User: A tyrosine sits among leucines, isoleucines and acidic residues on the helical site of my target, a DUF4296 domain-containing protein from Cytophagales. My binder is an antibody Fv.

Target: MKKLKLIIPIVIFLVSCGKNKLPEGILDEDKMVSVLIDIHIAEGLVSTLPINYDSSRTMYPMFENEVFRKHNVADSVFHRSLEYYLANPRIIDRIYARTIDSLNVIEKSGNTKETDDLPQ

Starting design: VH: QVQLQQSGPRLVRPSQTLSLTCAISGDSLTRKTMLWSWIRQSPSRGLEWLGRTYYRSRWRNEYAVSVKSRITVNPDTSRNQFTLQLNSVTPEDTALYYCARGFIFPRYYYTDYWGQGTLVTVSS VL: QSALTQPASVSGSPGQSITISCTGTSSDIGNYHTVTWYQQHPDKAPKVLLYYVSYRPSGVSSRFSGSKSGNTASLTISGLQAEDQADYHCSSYASRNIWVFGGGTKLTVL

The predicted pose of the binder on its target:
Amino acid sequence: MKKLKLIIPIVIFLVSCGKNKLPEGILDEDKMVSVLIDIHIAEGLVSTLPINYDSSRTMYPMFENEVFRKHNVADSVFHRSLEYYLANPRIIDRIYARTIDSLNVIEKSGNTKETDDLPQ
Amino acid sequence: QVQLQQSGPRLVRPSQTLSLTCAISGDSLTRKTMLWSWIRQSPSRGLEWLGRTYYRSRWRNEYAVSVKSRITVNPDTSRNQFTLQLNSVTPEDTALYYCARGFIFPRYYYTDYWGQGTLVTVSS
Amino acid sequence: QSALTQPASVSGSPGQSITISCTGTSSDIGNYHTVTWYQQHPDKAPKVLLYYVSYRPSGVSSRFSGSKSGNTASLTISGLQAEDQADYHCSSYASRNIWVFGGGTKLTVL
């Protein structure tokens, strides 16, 4: 009787482990998208605003470090996570599509809305 | 396996247009996470990035300042290839030309696959 | 005319460590982390060794390491092997869309 109850918890645990295939130290897709949105916003601030060229090139590394701090993500963890997803074209393409969709909603800097990635 | 296969003429006369093609296998030109570049190499100037094309809502191009007035990089999605056109060439454009794949992500601006190279001589 | 300065040649014996420098300005190396190193064997296309100063792509040996101090980036090759004999190129994105290269360094393994 008690052996049957132990078998049920073990089966559930094994099924849960099988569904969680992410290696330790790899950000999930939602977190990747959140970080990538802020990285692209920081990059957009540097490259699209009519500011001093030398000042913009100096400021980007500071913005990137602030993004990692904001998300409580070590630089090395983001690097390993992006390498992991880049190895799977379907997943990285989905992550990037989600990132671009969110950026189109957020866009404030005069980007034209012709032929964007948004579904029709 | 991603492969970039180059083709095009190896001799071009001054004032004419240099035209090279890069055919992609093992990947799609329309992958939104990739950049498709042309780079050249000469003994006097070493490696020199010329420009790139990529798809982000529409086809976009970015060109090196030194060649911006003379260069066009064209995607051809039906053949899964992209081309380099460099107008009004001079002997200074003599170089080994490469196509290469890169990534759109900011800190991953490097090229992981290169074509085999095409030595183009600009001479009368 | 390369924007970044590398030594024209360096040499070392098998098993040694060697360092190749890449010096630019605050406008290309000093203010950016977008330093990339390429290895090029004769008659072959360049192959990426390191990007973002010190990151290795999958499949690149841990014998290759990178660092940056001020306007100088450095590539270190530890445990030098005969197959490391090649040309080595540094590059930096001087801005997001301006990509500059060093003149290249020929490494000879004695």
């Amino acid at each position: 009787m008690k052996k049957l109850k132990l078998i049920i918890p073990i089966v559930i645990f094994l099924v849960s482990c099988g569904k969680n295939k992410l290696p330790e130290g790899i950000l999930d897709e939602d977190k990747m998208v959140s970080v990538l949105i802020d990285i692209h916003i920081a990059e957009g601030l540097v490259s699209t605003l009519p500011i001093n060229y030398d000042s913009s090139r100096t400021m980007y590394p500071m913005f990137e470090n602030e993004v990692f701090r904001k998300h409580n993500v070590a630089d090395s963890v983001f690097h390993r996570s992006l390498e992991y997803y880049l190895a799977n074209p379907r997943i990285i393409d989905r992550i990037y599509a989600r990132t671009i969709d969110s950026l189109n909603v957020i866009e404030k800097s005069g980007n034209t809305k012709e032929t964007d990635d948004l579904p029709q | 396996q991603v492969q970039l296969q180059q083709s095009g003429p190896r001799l071009v006369r001054p004032s004419q247009t240099l035209s090279l093609t890069c055919a992609i296998s093992g990947d799609s030109l329309t992958r939104k996470t990739m950049l498709w570049s042309w780079i050249r190499q000469s003994p006097s100037r070493g490696l020199e990035w010329l420009g790139r094309t990529y798809y982000r809502s529409r086809w976009r191009n970015e060109y090196a300042v030194s060649v911006k007035s003379r260069i066009t990089v064209n995607p051809d999605t039906s053949r899964n290839q992209f081309t380099l056109q460099l107008n009004s060439v001079t002997p200074e454009d003599t170089a080994l030309y490469y196509c290469a794949r890169g990534f759109i992500f900011p800190r991953y601006y490097y090229t992981d696959y290169w074509g085999q190279g095409t030595l183009v001589t600009v001479s009368s | 005319q390369s924007a970044l300065t590398q030594p024209a040649s360096v040499s070392g014996s098998p098993g040694q460590s060697i360092t190749i420098s890449c010096t630019g300005t605050s406008s290309d190396i000093g203010n950016y982390h977008t330093v990339t190193w390429y290895q090029q064997h004769p008659d072959k296309a360049p192959k990426v060794l390191l990007y973002y100063v010190s990151y290795r792509p999958s499949g690149v040996s841990s014998r290759f390491s990178g660092s940056k101090s001020g306007n100088t980036a450095s590539l270190t090759i530890s445990g030098l092997q005969a197959e490391d004999q090649a040309d080595y190129h540094c590059s930096s994105y001087a801005s997001r869309n301006i990509w500059v290269f060093g003149g290249g360094t020929k490494l000879t393994v004695l």

How should I read the comparisons?

Advisor: Every structure and binding effect here is computed, not measured. Binder residues are marked VH or VL, all others belong to the target, and numbering is sequential along each chain. Each mutant is made from and compared with the current lead, initially the starting design.

User: What does VH Pro106Gln do in CDR-H3?

Advisor: It ranks worse. Glutamine replaces a rigid ring with a flexible polar side chain, but neither design has a reliable pose, so contacts cannot explain the result.

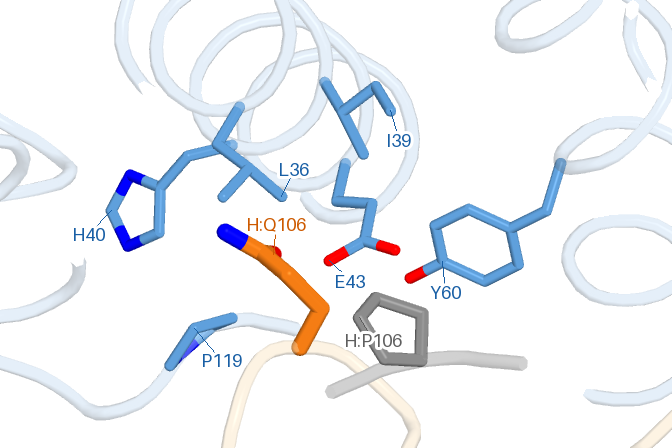
VH Pro106Gln, with the old side chain gray, the new one orange and target residues, including Leu36 and Ile39, blue. Here and below, any dashes link polar atoms that lie close in one sampled model; only those that persist from model to model count as bonds in the text.

User: And VH Arg31Asn in CDR-H1?

Advisor: Predicted affinity is lower. A positive charge is removed, but both placements are again too uncertain to interpret.

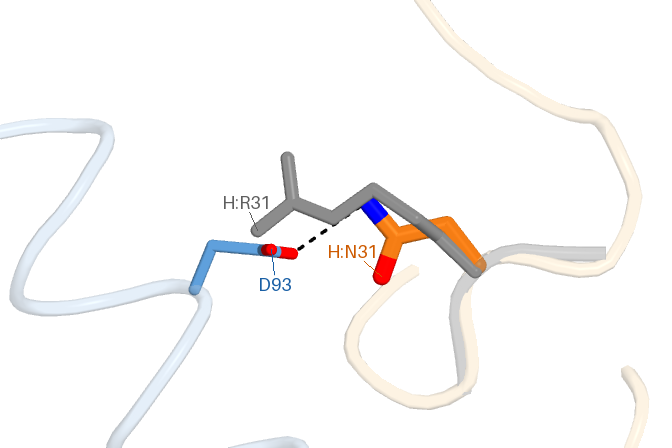
VH Arg31Asn near Asp93, with the old binder laid onto the new pose.

User: What about VH Thr33Val in the same loop?

Advisor: It ranks better and becomes the current lead. Valine swaps threonine's hydroxyl for a methyl, and the previously uncertain complex now has a defined pose, with VH Val33 against Tyr96. That aromatic ring probably prefers a nonpolar neighbor.

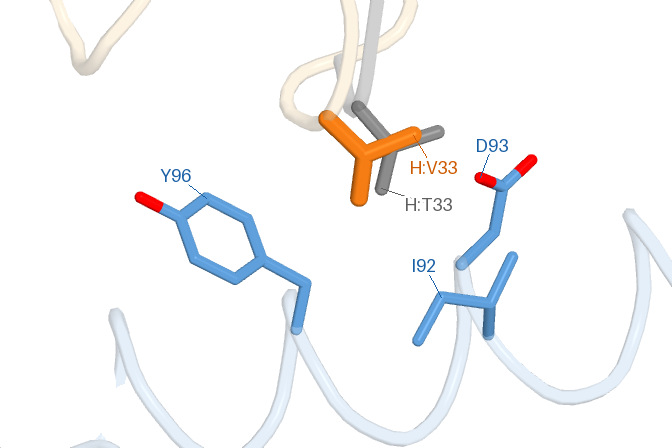
VH Thr33Val with Ile92, Asp93 and Tyr96.

User: How does VL Ile98Val fare in CDR-L3?

Advisor: It ranks about the same, so the lead stays. Isoleucine grazes Arg57, whereas the smaller valine rests on Tyr53. Elsewhere, VH Tyr108 gains contact with His79 and VL Asn31 loses Thr58, apparently an even trade.

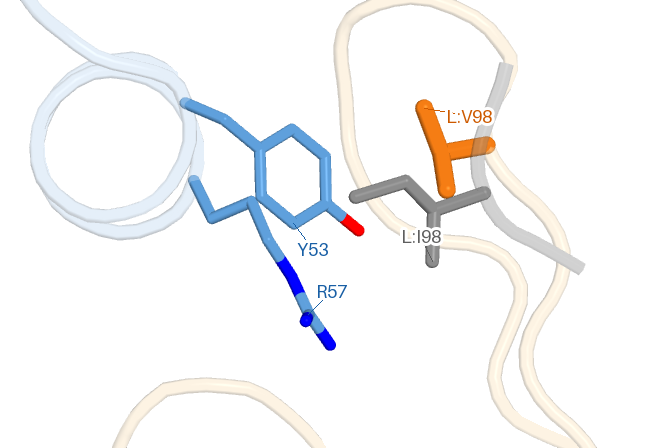
VL Ile98Val with Tyr53 and Arg57.

User: And VL Arg96Asp, also in CDR-L3?

Advisor: The change is predicted to be harmful. Arginine only brushes Glu43, yet the mutant cannot be placed reliably. Repulsion between two acids is one possible cause.

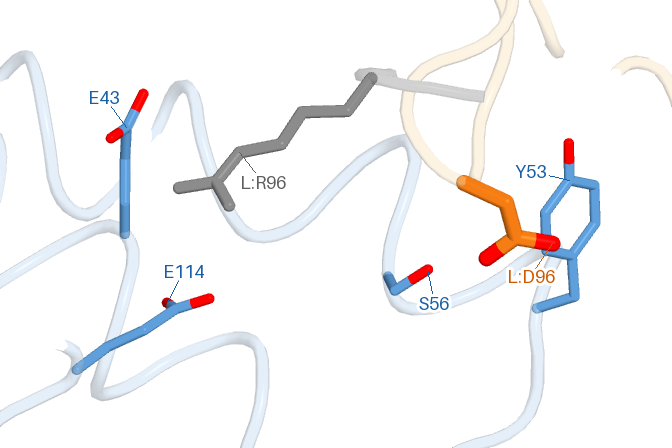
VL Arg96Asp laid onto the earlier pose, near Glu43 and Tyr53.

User: What about VL Arg96Ser?

Advisor: It is inferior by the score, and its pose is also unresolved. Serine is neutral, so repulsion cannot explain both mutants. Losing a positive charge near Glu43 could.

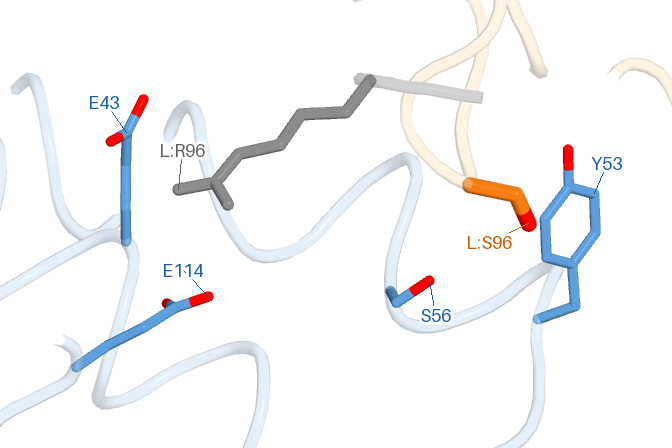
VL Arg96Ser laid onto the earlier pose, near Glu43 and Tyr53.

User: Back in CDR-H1, what does VH Arg31Tyr do?

Advisor: It ranks worse. In the current lead, arginine lies against Pro89 and forms a salt bridge with Asp93. Tyrosine touches both, plus Arg90, but cannot pair charges. The pose shifts: among other adjustments, the VH Lys32 backbone gains a hydrogen bond to Asp93, while VH Tyr108 leaves Glu83 and Leu86. The new contacts seem not to repay the losses.

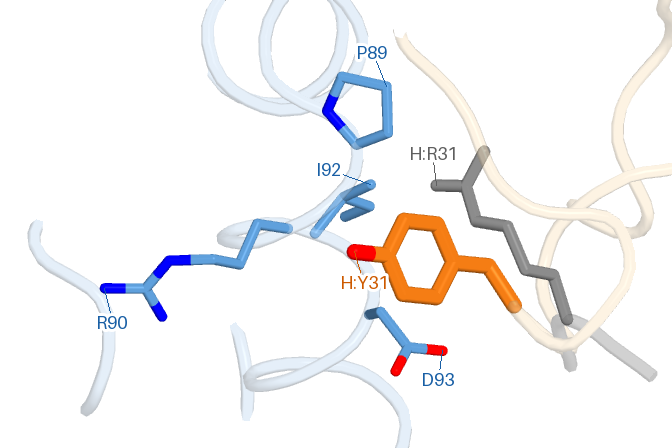
VH Arg31Tyr with Pro89, Arg90 and Asp93.

User: And VH Arg31Leu?

Advisor: It is predicted to destabilize the complex, and no dependable pose emerges. Asparagine, tyrosine and leucine all lack arginine's charge, which suggests that the salt bridge to Asp93 matters.

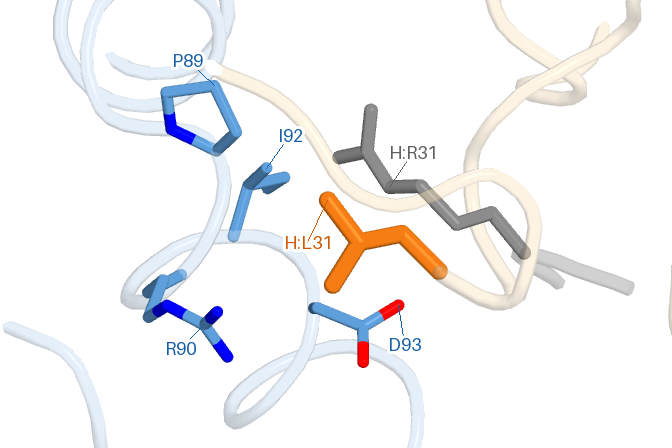
VH Arg31Leu with Pro89 and Asp93.

User: What happens with VH Phe105Trp in CDR-H3?

Advisor: Predicted affinity is lower. Phenylalanine nestles among Leu36, Leu82, Leu86, Ile92 and Tyr96. Tryptophan may be too bulky for this hydrophobic pocket, although its own placement is uncertain.

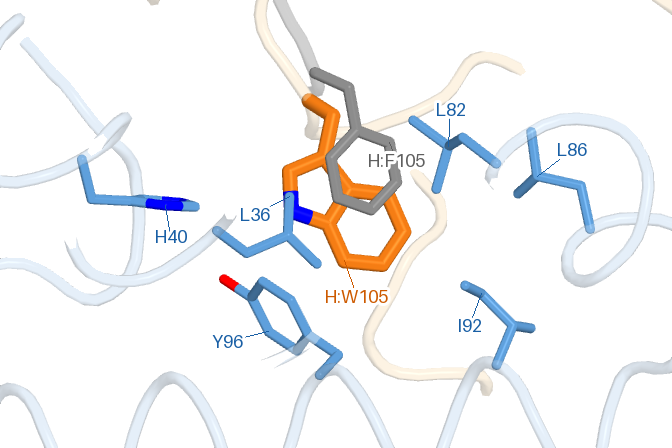
VH Phe105Trp among Leu36, Leu82, Leu86, Ile92 and Tyr96.

User: How about VL Ser95Ile in CDR-L3?

Advisor: This mutant is superior by the score and becomes the current lead, keeping VH Val33. Serine scarcely reaches Arg57, while isoleucine presses against Glu43 and Tyr60. A larger nonpolar side chain plausibly covers the tyrosine ring better. VH Tyr108 also picks up His79, and VL Asn31 leaves Thr58.

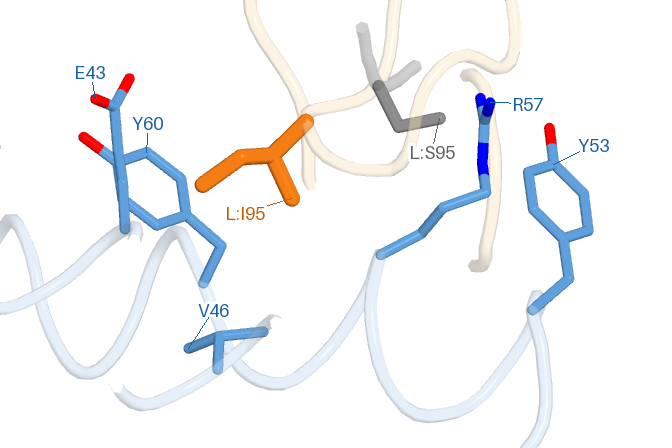
VL Ser95Ile with Glu43, Arg57 and Tyr60.

User: What does VH Arg107Lys do in CDR-H3?

Advisor: It is predicted to be harmless, with no gain, and is not kept. Lysine preserves the salt bridges to Glu64 and Asp75, though packing against Glu64 is lost, as is the hydrogen bond from VH Arg56 to His40. Charge appears to matter more than exact shape here.

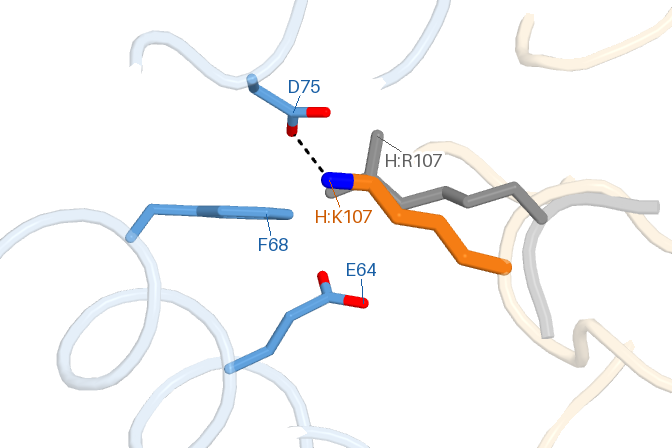
VH Arg107Lys with Glu64, Phe68 and Asp75.

User: And VL Asn31Ile in CDR-L1?

Advisor: Predicted affinity is essentially unchanged, and the lead stands. Asparagine skims Thr58 and Pro61, while isoleucine finds no lasting contact. Hydrogen bonds from VH Ser57 to Asn104 and from VL Tyr32 to the Arg57 backbone disappear, and VL Ile95 leaves Glu43, so these contacts may contribute little.

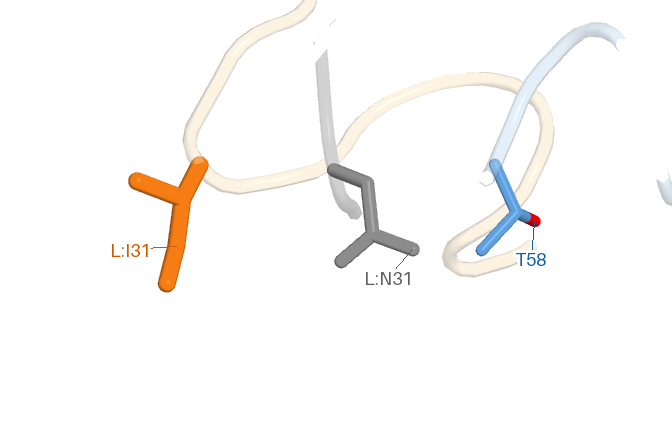
VL Asn31Ile beside Thr58.

User: What about VH Tyr109His in CDR-H3?

Advisor: It ranks about level and is not carried forward. Tyrosine only just reaches Glu43, and histidine has no consistent partner. New contacts from VH Tyr54 to Gln120 and VL Arg96 to Tyr53 bring no evident benefit.

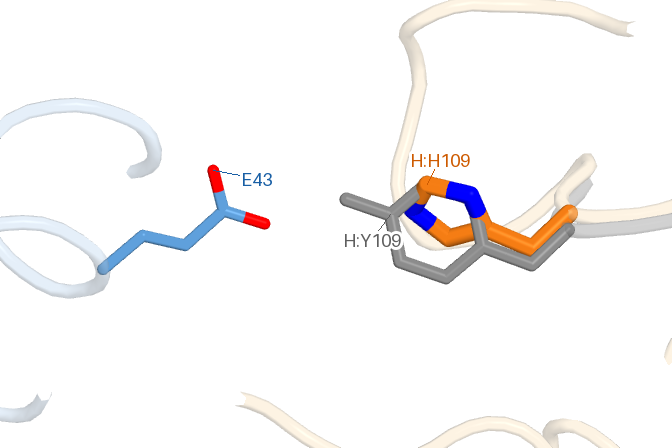
VH Tyr109His beside Glu43.

User: And VH Tyr109Lys?

Advisor: Predicted affinity is far higher, making this the current lead. Like tyrosine, lysine hardly touches Glu43, so direct contact does not explain the gain. The pose shifts: VH Pro106 meets Leu36, and VL Tyr52 hydrogen-bonds to Glu64. Meanwhile VH Lys32 leaves Tyr96, and VH Arg56 and VH Ser57 lose their hydrogen bonds to His40 and Asn104. A full positive charge, which tyrosine lacks and histidine usually lacks, may help seat the loop on this acidic surface.

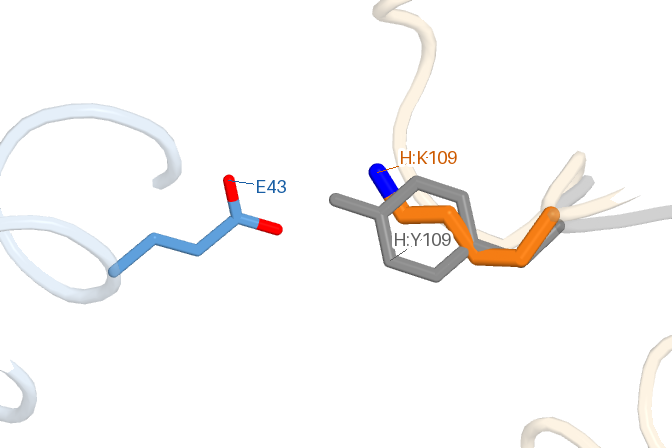
VH Tyr109Lys beside Glu43.

User: Next door, what does VH Tyr108Asn do?

Advisor: It ranks far worse. Tyrosine spans His79, Leu82 and Leu86, whereas asparagine keeps only Leu86 and adds a hydrogen bond to Glu83. The pose moves, creating contacts such as VH Phe103 with Leu86 but separating VH Pro106 from Leu36 and VL Tyr52 from Glu64. A small polar group apparently cannot replace the broad ring.

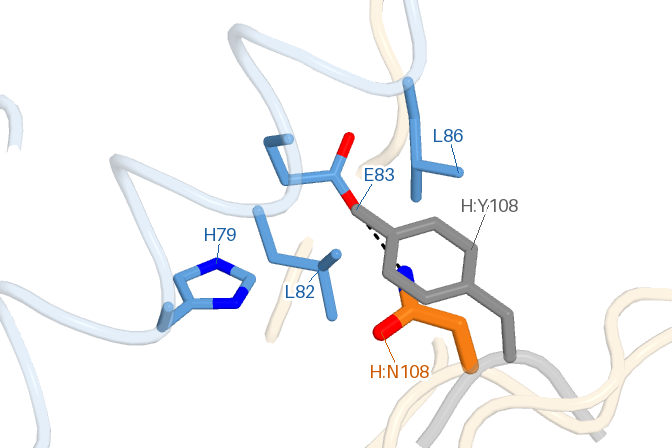
VH Tyr108Asn with His79, Leu82, Glu83 and Leu86.

User: Which design ranks best overall?

Advisor: The one carrying VH Thr33Val + VL Ser95Ile + VH Tyr109Lys. It ranks far better than the start, and its interface is confidently predicted.

Its sequence: VH: QVQLQQSGPRLVRPSQTLSLTCAISGDSLTRKVMLWSWIRQSPSRGLEWLGRTYYRSRWRNEYAVSVKSRITVNPDTSRNQFTLQLNSVTPEDTALYYCARGFIFPRYKYTDYWGQGTLVTVSS VL: QSALTQPASVSGSPGQSITISCTGTSSDIGNYHTVTWYQQHPDKAPKVLLYYVSYRPSGVSSRFSGSKSGNTASLTISGLQAEDQADYHCSSYAIRNIWVFGGGTKLTVL

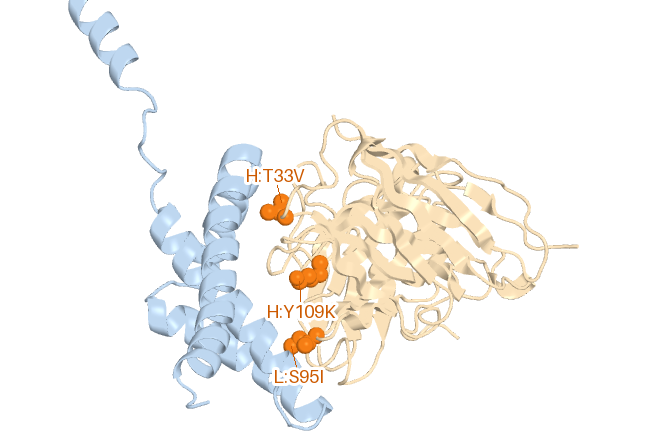
The whole final complex, with the target pale blue, the binder pale orange and side chains that differ from the start as orange spheres.

User: What does this target want from a binder?

Advisor: The predictions favor a hydrophobic center supplied by CDR-H3. VH Phe105 sits against Leu86, Ile92 and Tyr96, VH Pro106 against Leu36, Ile39 and Phe78, and VH Tyr108 across His79, Leu82 and Leu86. Around it, they favor branched nonpolar side chains on the target's tyrosines: VH Val33 on Tyr96 and VL Ile95 on Tyr60.

They also favor positive charges facing the target's acids: VH Arg31 for Asp93, arginine or lysine at VH position 107 for Glu64 and Asp75, and, with a less certain mechanism, VL Arg96 and VH Lys109 near Glu43. VL positions 31 and 98 tolerate the changes tried.

By these predictions, the things to avoid are removing those charges, enlarging VH Phe105 to tryptophan, and trading VH Pro106 or VH Tyr108 for polar amides.